The starting design is a nanobody that sits across the strands and neighbouring loops of a DUF177 domain-containing protein from Chloroflexota. All structures and binding effects here come from computation rather than measurement.

Target: MMKLSRLRFNFGFLLEADYGTSRRIELDYPSIQLSDDVTLTPLQGTLTATRTTEGIYIQGRLESSMSLDCVRCLDEAIVPLEIALDELYYYPPQVAPPGEHRVGEDGMIDLAPLVRELSLLALPIKVLCRPDCLGLCQECGANLNLGDCGCDESDIDPRLAMLESLLKNSGNAN

Starting nanobody: QVQLVESGGGLVQVGGSLRLSCVVSGSNFSYYAVGWYRQAPGKRREMVADIFVRGFTDYAGSVKGRFTISRDNAKKTSYLQMNNVKPEDTGVYYCRLAEGGGYWGQGTQVTVSS

Co-folded model of the target and the binder:
Amino acid sequence: MMKLSRLRFNFGFLLEADYGTSRRIELDYPSIQLSDDVTLTPLQGTLTATRTTEGIYIQGRLESSMSLDCVRCLDEAIVPLEIALDELYYYPPQVAPPGEHRVGEDGMIDLAPLVRELSLLALPIKVLCRPDCLGLCQECGANLNLGDCGCDESDIDPRLAMLESLLKNSGNAN
Amino acid sequence: QVQLVESGGGLVQVGGSLRLSCVVSGSNFSYYAVGWYRQAPGKRREMVADIFVRGFTDYAGSVKGRFTISRDNAKKTSYLQMNNVKPEDTGVYYCRLAEGGGYWGQGTQVTVSS
């Protein structure tokens, strides 16, 4: 069974309308999965679809975020996104140049591929949970943002060094 | 509030040129498409030209090659350059901003005389 896209819209009315006619599309998804690797939480905003002489022009700004793995500590990083759509979908689909977006013959447009692509392009080069992420300890794998794991303890309490009545003051209390 | 004010209309001889301006206030102008429409007496209002956010333009077939739409986001202004005008270009020209359901100006009269 094919998975139904939640960003697939019917613009058949607009294809029959006068040039320049517009339709407003309000998006308010608490969460929406566009692909195995892209889930937007939330996806909110307004798009405008405009009938042009060559098809339907989709434009607007959407606000979102993605939960991704921090590249340093692997914990959750919440990356805010602004997704700007500004694309022509050619109609009829047969006249669309190669590689261009097109309106289905039934008047349907699925925006999910475009929104996914723009979301990925909006990501920073390095995804971090915080700007100053300390990452993981190389010895034990502990998340250093949560505290010192103690894997590299070289300090010796100076007061223990003074207790060399136990014979040793020539080095660390080994 | 969003307001649109057209200007530059008037009398122009056949074959002549005219430039219309539309100044927009109360909006994030650069976020939205801007269009020019016209209405001749006894006819429906029709799209003349649209310019979209990244500069894509669309023209009615009757004006393609003669009219040029442009925008200046810093001045929140759209222009319609009308060249080689014809009597059928006579009408009231309206500017439209594609914010929400659309905002319209009051219109500017263009009259093409022989």

Numbering runs sequentially along each chain, not by an antibody scheme. CDR2 supplies much of the interface, with the binder's Phe52 and Phe56 flanking target Tyr57. In the framework, Tyr37 and Met47 rest on target Gly20, and Arg44 pairs with target Asp18. In each trial, the replaced residues are the binder's and their contacts are the target's.

The first trial puts glutamine in place of Asp58, which packs against target Thr52 and Thr53 and hydrogen-bonds to the latter's backbone and side chain. In predicted binding, this is a large step backward. No reliable pose emerges, perhaps because a longer, neutral side chain cannot reproduce those bonds.

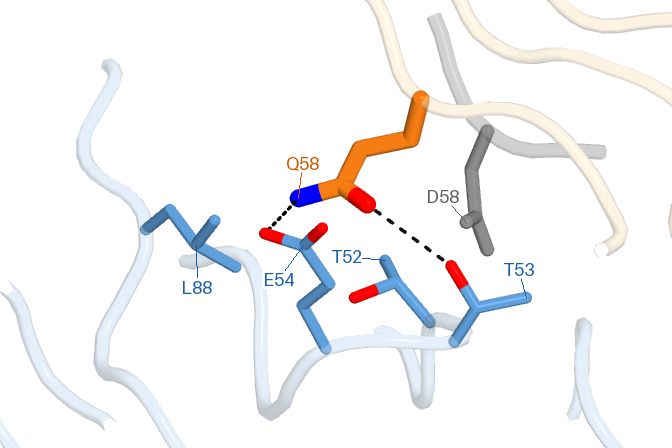
Glutamine in place of Asp58 near target Thr52 and Thr53, with the old side chain gray, the new one orange and target residues blue. Throughout, dashed lines are the polar contacts of just the one model drawn; the text goes by what most predictions agree on, which may be fewer bonds.

Trial 2 puts asparagine in place of Asp58 and valine in place of Tyr59, which grazes target Thr53. Binding probably deteriorates sharply. The pose is uncertain. Asparagine keeps aspartate's size but not its charge, though either replacement could be responsible.

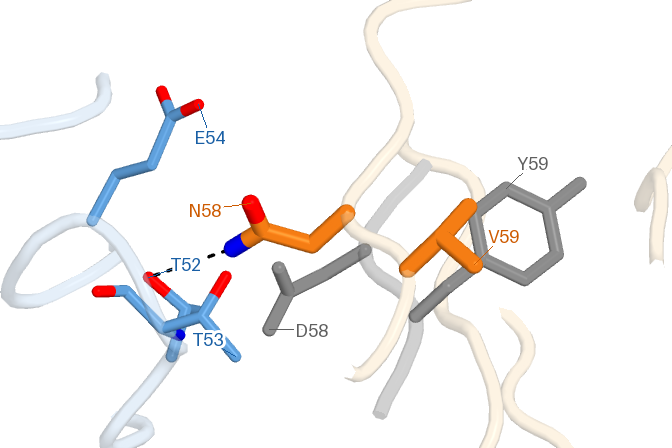
Asparagine 58 and valine 59 near target Thr52 and Thr53.

Trial 3 puts glutamine in place of Tyr32, which brushes Gln59, and tyrosine in place of Arg54, which holds Asp86 through packing, a salt bridge and a backbone hydrogen bond. The pair greatly decreases predicted affinity. No dependable pose remains, and the lost positive charge beside Asp86 is a plausible cause.

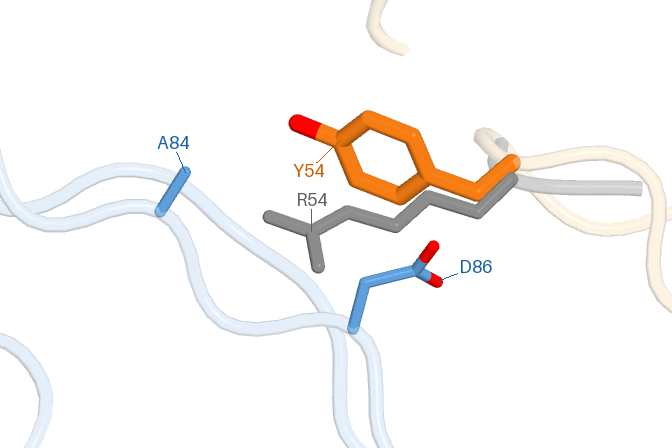
Tyrosine in place of Arg54, overlaid on the earlier pose, near target Ala84 and Asp86.

Trial 4 has isoleucine in place of Tyr31, which lies against Arg61, and threonine in place of Arg96, which hydrogen-bonds to Ser22. This variant is predicted to be a much weaker binder than the running best. Its placement is unresolved. Both new side chains are shorter and may fall short of the target.

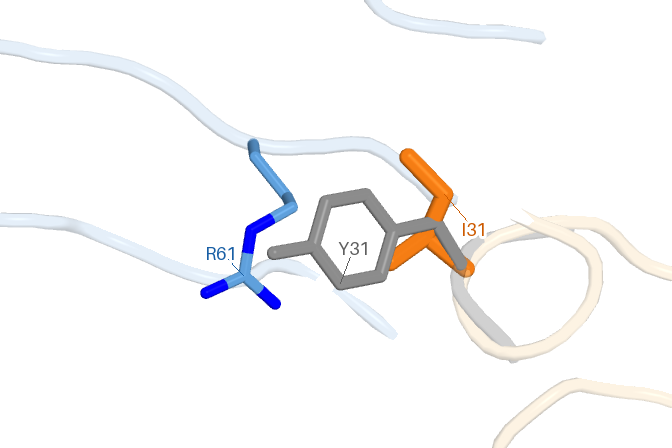
Isoleucine in place of Tyr31, overlaid on the earlier pose, near target Arg61.

Trial 5 puts glutamine in place of Tyr31, Arg61's partner, and serine in place of Ala33, which grazes Gln59. Predicted binding holds steady. The glutamine finds no lasting contact, and the serine still only grazes Gln59. Binder Tyr37 also stops packing on Gly20, and binder Arg96 loses its bond to Ser22, so these contacts appear dispensable here.

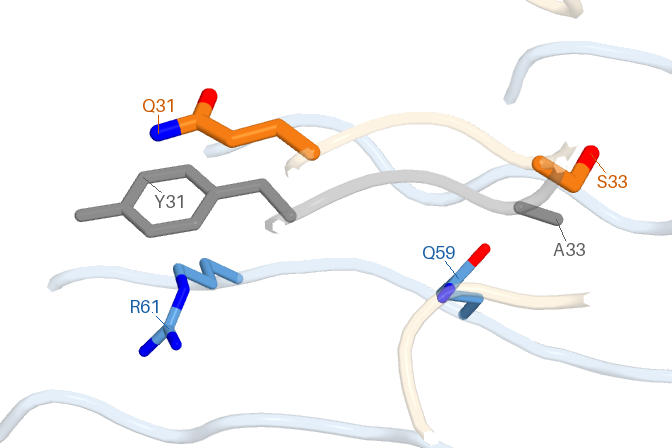
Glutamine 31 and serine 33 near target Gln59 and Arg61.

Trial 6 puts asparagine in place of Arg54, Asp86's partner, and histidine in place of Ala98, which lightly touches Thr48. In computed binding, this is a major step backward. No convincing pose appears. Position 54 again loses its charge, although the histidine may contribute.

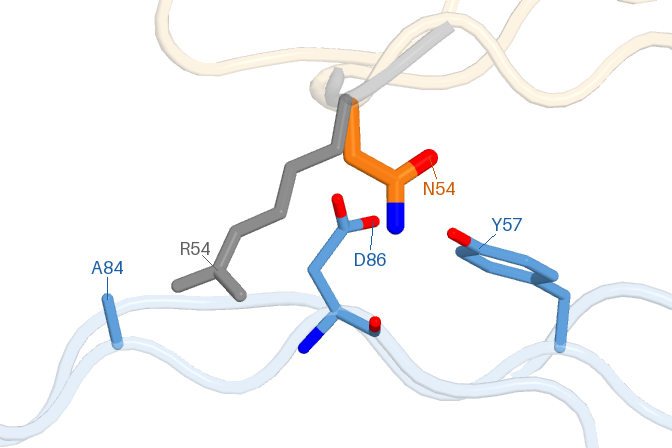
Asparagine in place of Arg54, overlaid on the earlier pose, near target Tyr57 and Asp86.

Trial 7 has arginine in place of Asp50, which brushes Gly20 and Thr50, and valine in place of Asp58, bonded to target Thr53. Binding probably deteriorates greatly. The complex is poorly defined. Valine's side chain cannot hydrogen-bond, and arginine may crowd the interface.

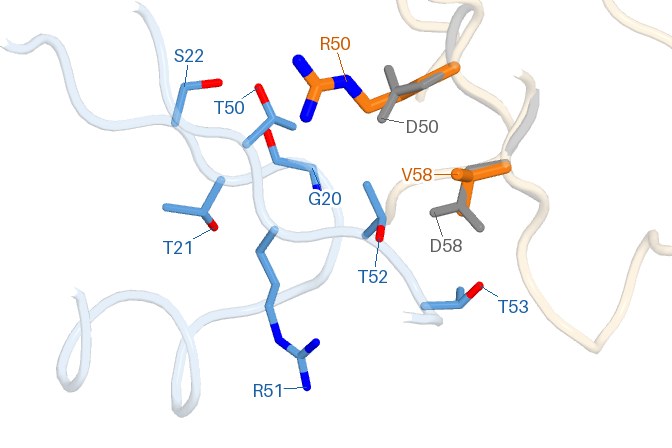
Arginine 50 and valine 58, overlaid on the earlier pose, near target Gly20, Thr50 and Thr53.

Trial 8 puts serine in place of Val53, which packs on Gln59, and lysine in place of Arg54, which pairs with Asp86. The change increases predicted affinity, and the variant becomes the running best. Serine adds a hydrogen bond to Asp86, while lysine keeps the backbone bond and packing there without the salt bridge. A hydroxyl probably suits this polar patch, though the two effects cannot be separated.

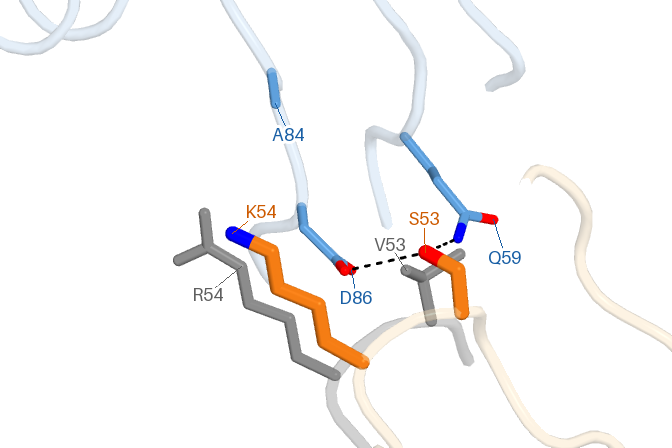
Serine 53 and lysine 54 near target Gln59 and Asp86.

Trial 9 tests asparagine alone in place of Asp58, still bonded to target Thr53. Set against the running best, it is a far weaker binder in the prediction. No trustworthy pose is found. Since the shape hardly changes, the carboxylate itself seems necessary, probably as a strong hydrogen-bond acceptor.

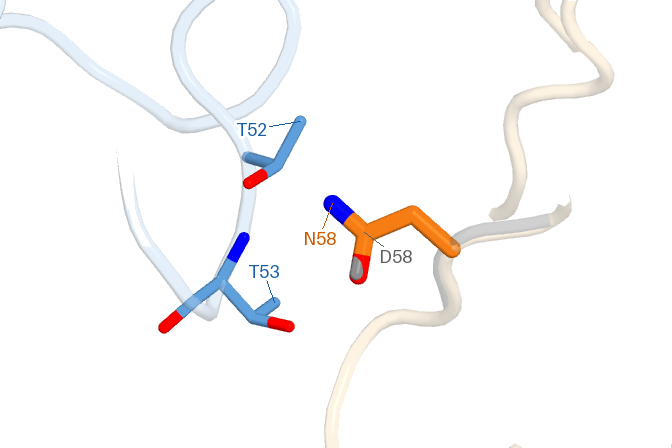
Asparagine in place of Asp58, overlaid on the earlier pose, near target Thr52 and Thr53.

Trial 10 puts leucine in place of Phe52, which packs against target Thr50, Thr52 and Tyr57, and valine in place of Ser53, bonded to Asp86. Modelled binding weakens sharply. The pose is uncertain. The starting design tolerates valine, so suspicion falls on the loss of the flat aromatic ring.

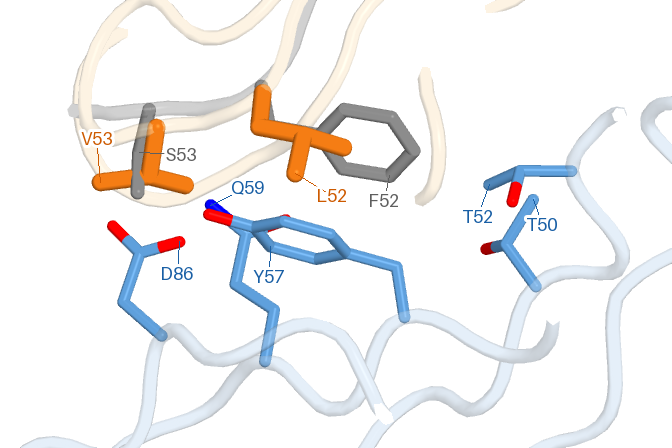
Leucine 52 and valine 53, overlaid on the earlier pose, near target Thr50, Tyr57 and Asp86.

Trial 11 puts phenylalanine in place of Ala98, which just reaches Thr48. In predicted binding, this is an improvement, and it is carried forward. The ring packs on Thr50, probably covering surface that alanine leaves open. Binder Arg96 gains a hydrogen bond to the Gly20 backbone as binder Tyr37 loses its own.

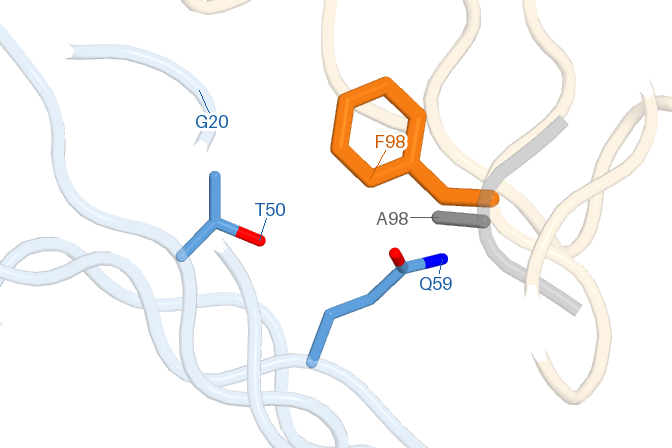
Phenylalanine in place of Ala98 near target Gly20, Thr50 and Gln59.

Trial 12 has threonine in place of Ser53, now hydrogen-bonded to Gln59, and aspartate in place of Gly101, which grazes Arg24. Binding probably improves, and both replacements are kept. Threonine bonds to both Gln59 and Asp86, and aspartate forms a salt bridge with Arg24. Either new interaction could explain the gain.

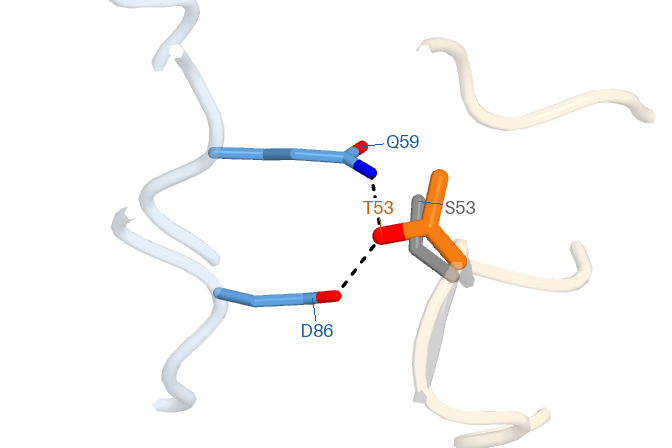
Threonine in place of Ser53 near target Gln59 and Asp86.

Trial 13 puts tyrosine in place of Lys54, which holds Asp86 and by now forms a salt bridge with Glu87, and phenylalanine in place of Tyr59, at the edge of target Thr53. The change greatly decreases computed affinity. No reliable pose remains. Removing the charge beside two acids is a likelier cause than removing a peripheral hydroxyl.

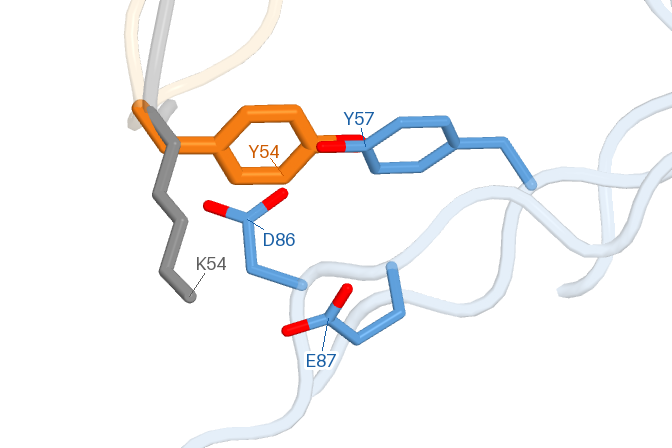
Tyrosine in place of Lys54, overlaid on the earlier pose, near target Asp86 and Glu87.

Trial 14 puts methionine in place of Phe52, which rests on target Thr50, Thr52 and Tyr57, and glutamate in place of Lys54, beside Asp86 and Glu87. The variant is expected to be a much weaker binder. Its placement is unresolved. Glutamate may repel the acids, and flexible methionine may pack less well than a ring.

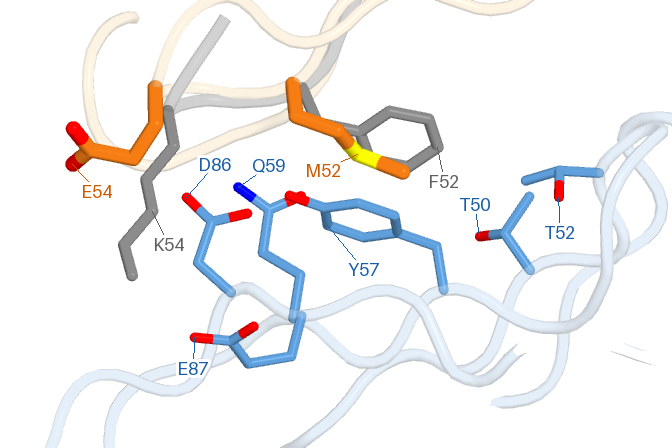
Methionine 52 and glutamate 54, overlaid on the earlier pose, near target Tyr57, Asp86 and Glu87.

Trial 15 has asparagine in place of the binder's Thr53, bonded to Gln59 and Asp86, and histidine in place of Tyr59, which brushes target Thr53. Predicted binding holds steady, and the running best stays. Asparagine keeps the Gln59 bond and packs on Asp86, while histidine remains marginal. Position 53 seems to accept several small polar residues.

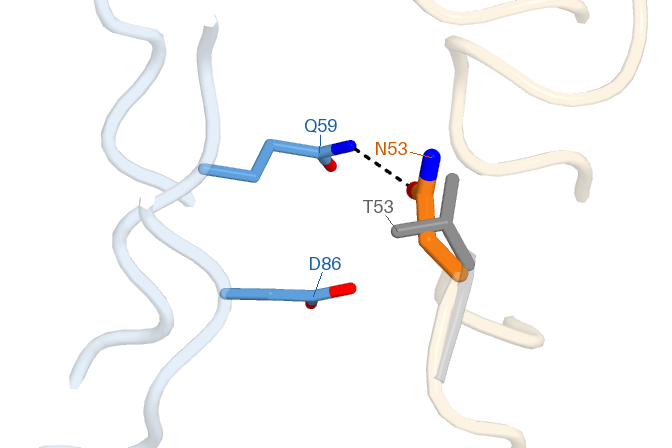
Asparagine in place of binder Thr53 near target Gln59 and Asp86.

Trial 16 puts phenylalanine in place of Tyr31, against Arg61, and serine in place of Phe52, against target Thr50, Thr52 and Tyr57. In modelled binding, this is a large step backward. No dependable pose emerges. Position 31 tolerates a bigger change in trial 5, so the lost ring at 52 is the likelier cause.

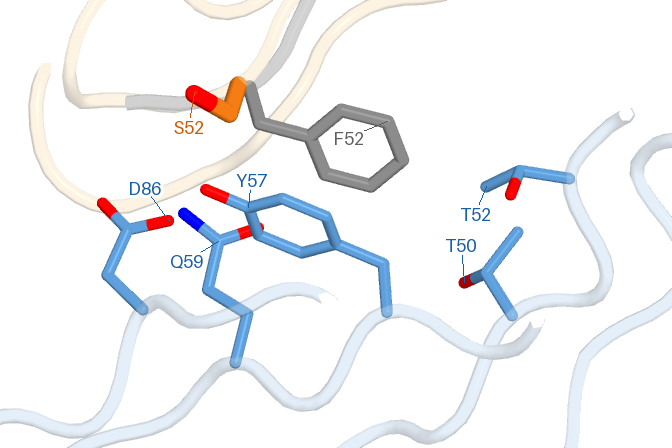
Serine in place of Phe52, overlaid on the earlier pose, near target Thr50, Thr52 and Tyr57.

Trial 17 puts phenylalanine in place of Tyr32 and alanine in place of Tyr59, which graze target Gln59 and Thr53 respectively. Binding probably persists unchanged, and neither replacement is kept. Both contacts stay slight, which may explain the tolerance, although binder Ala33 loses a backbone hydrogen bond to Gln59.

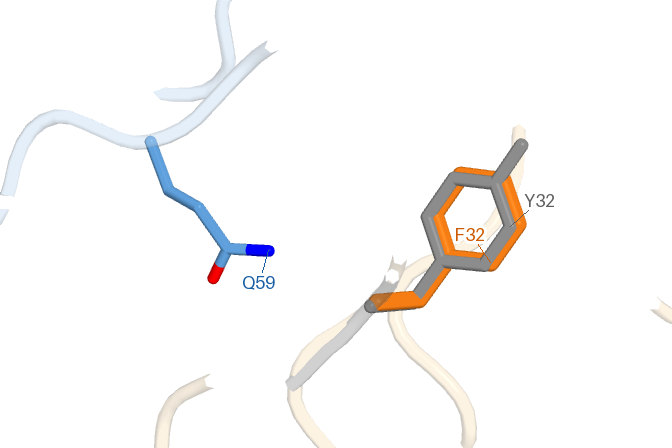
Phenylalanine in place of Tyr32 near target Gln59.

The best design overall comes from trial 12, with Thr53, Lys54, Phe98 and Asp101. It has a confidently modelled interface and is predicted to bind far better than the start.

Final nanobody: QVQLVESGGGLVQVGGSLRLSCVVSGSNFSYYAVGWYRQAPGKRREMVADIFTKGFTDYAGSVKGRFTISRDNAKKTSYLQMNNVKPEDTGVYYCRLFEGDGYWGQGTQVTVSS

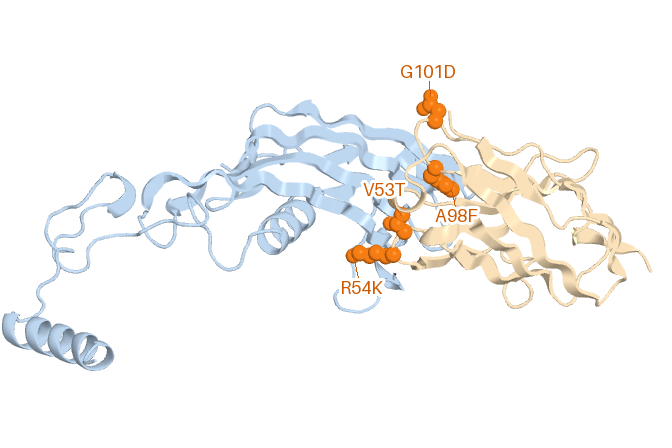
The whole final complex, with the target pale blue, the binder pale orange and side chains that differ from the start as orange spheres.

The predictions favor a binder anchored by CDR2: aspartate at 58 for target Thr53, phenylalanine at 52 against target Thr50, Thr52 and Tyr57, and a positive side chain at 54 beside target Asp86 and Glu87. Binder Phe56 adds packing on target Tyr57 and Leu88, though it is never varied. They also favor a small polar residue at 53, phenylalanine at 98 over target Thr50, and possibly an acid at 101 facing target Arg24. Binder positions 31, 32, 33 and 59 tolerate some change. The changes to avoid are replacing Asp58, even with asparagine, and, on the evidence of paired replacements, removing the ring at 52 or the positive charge at 54.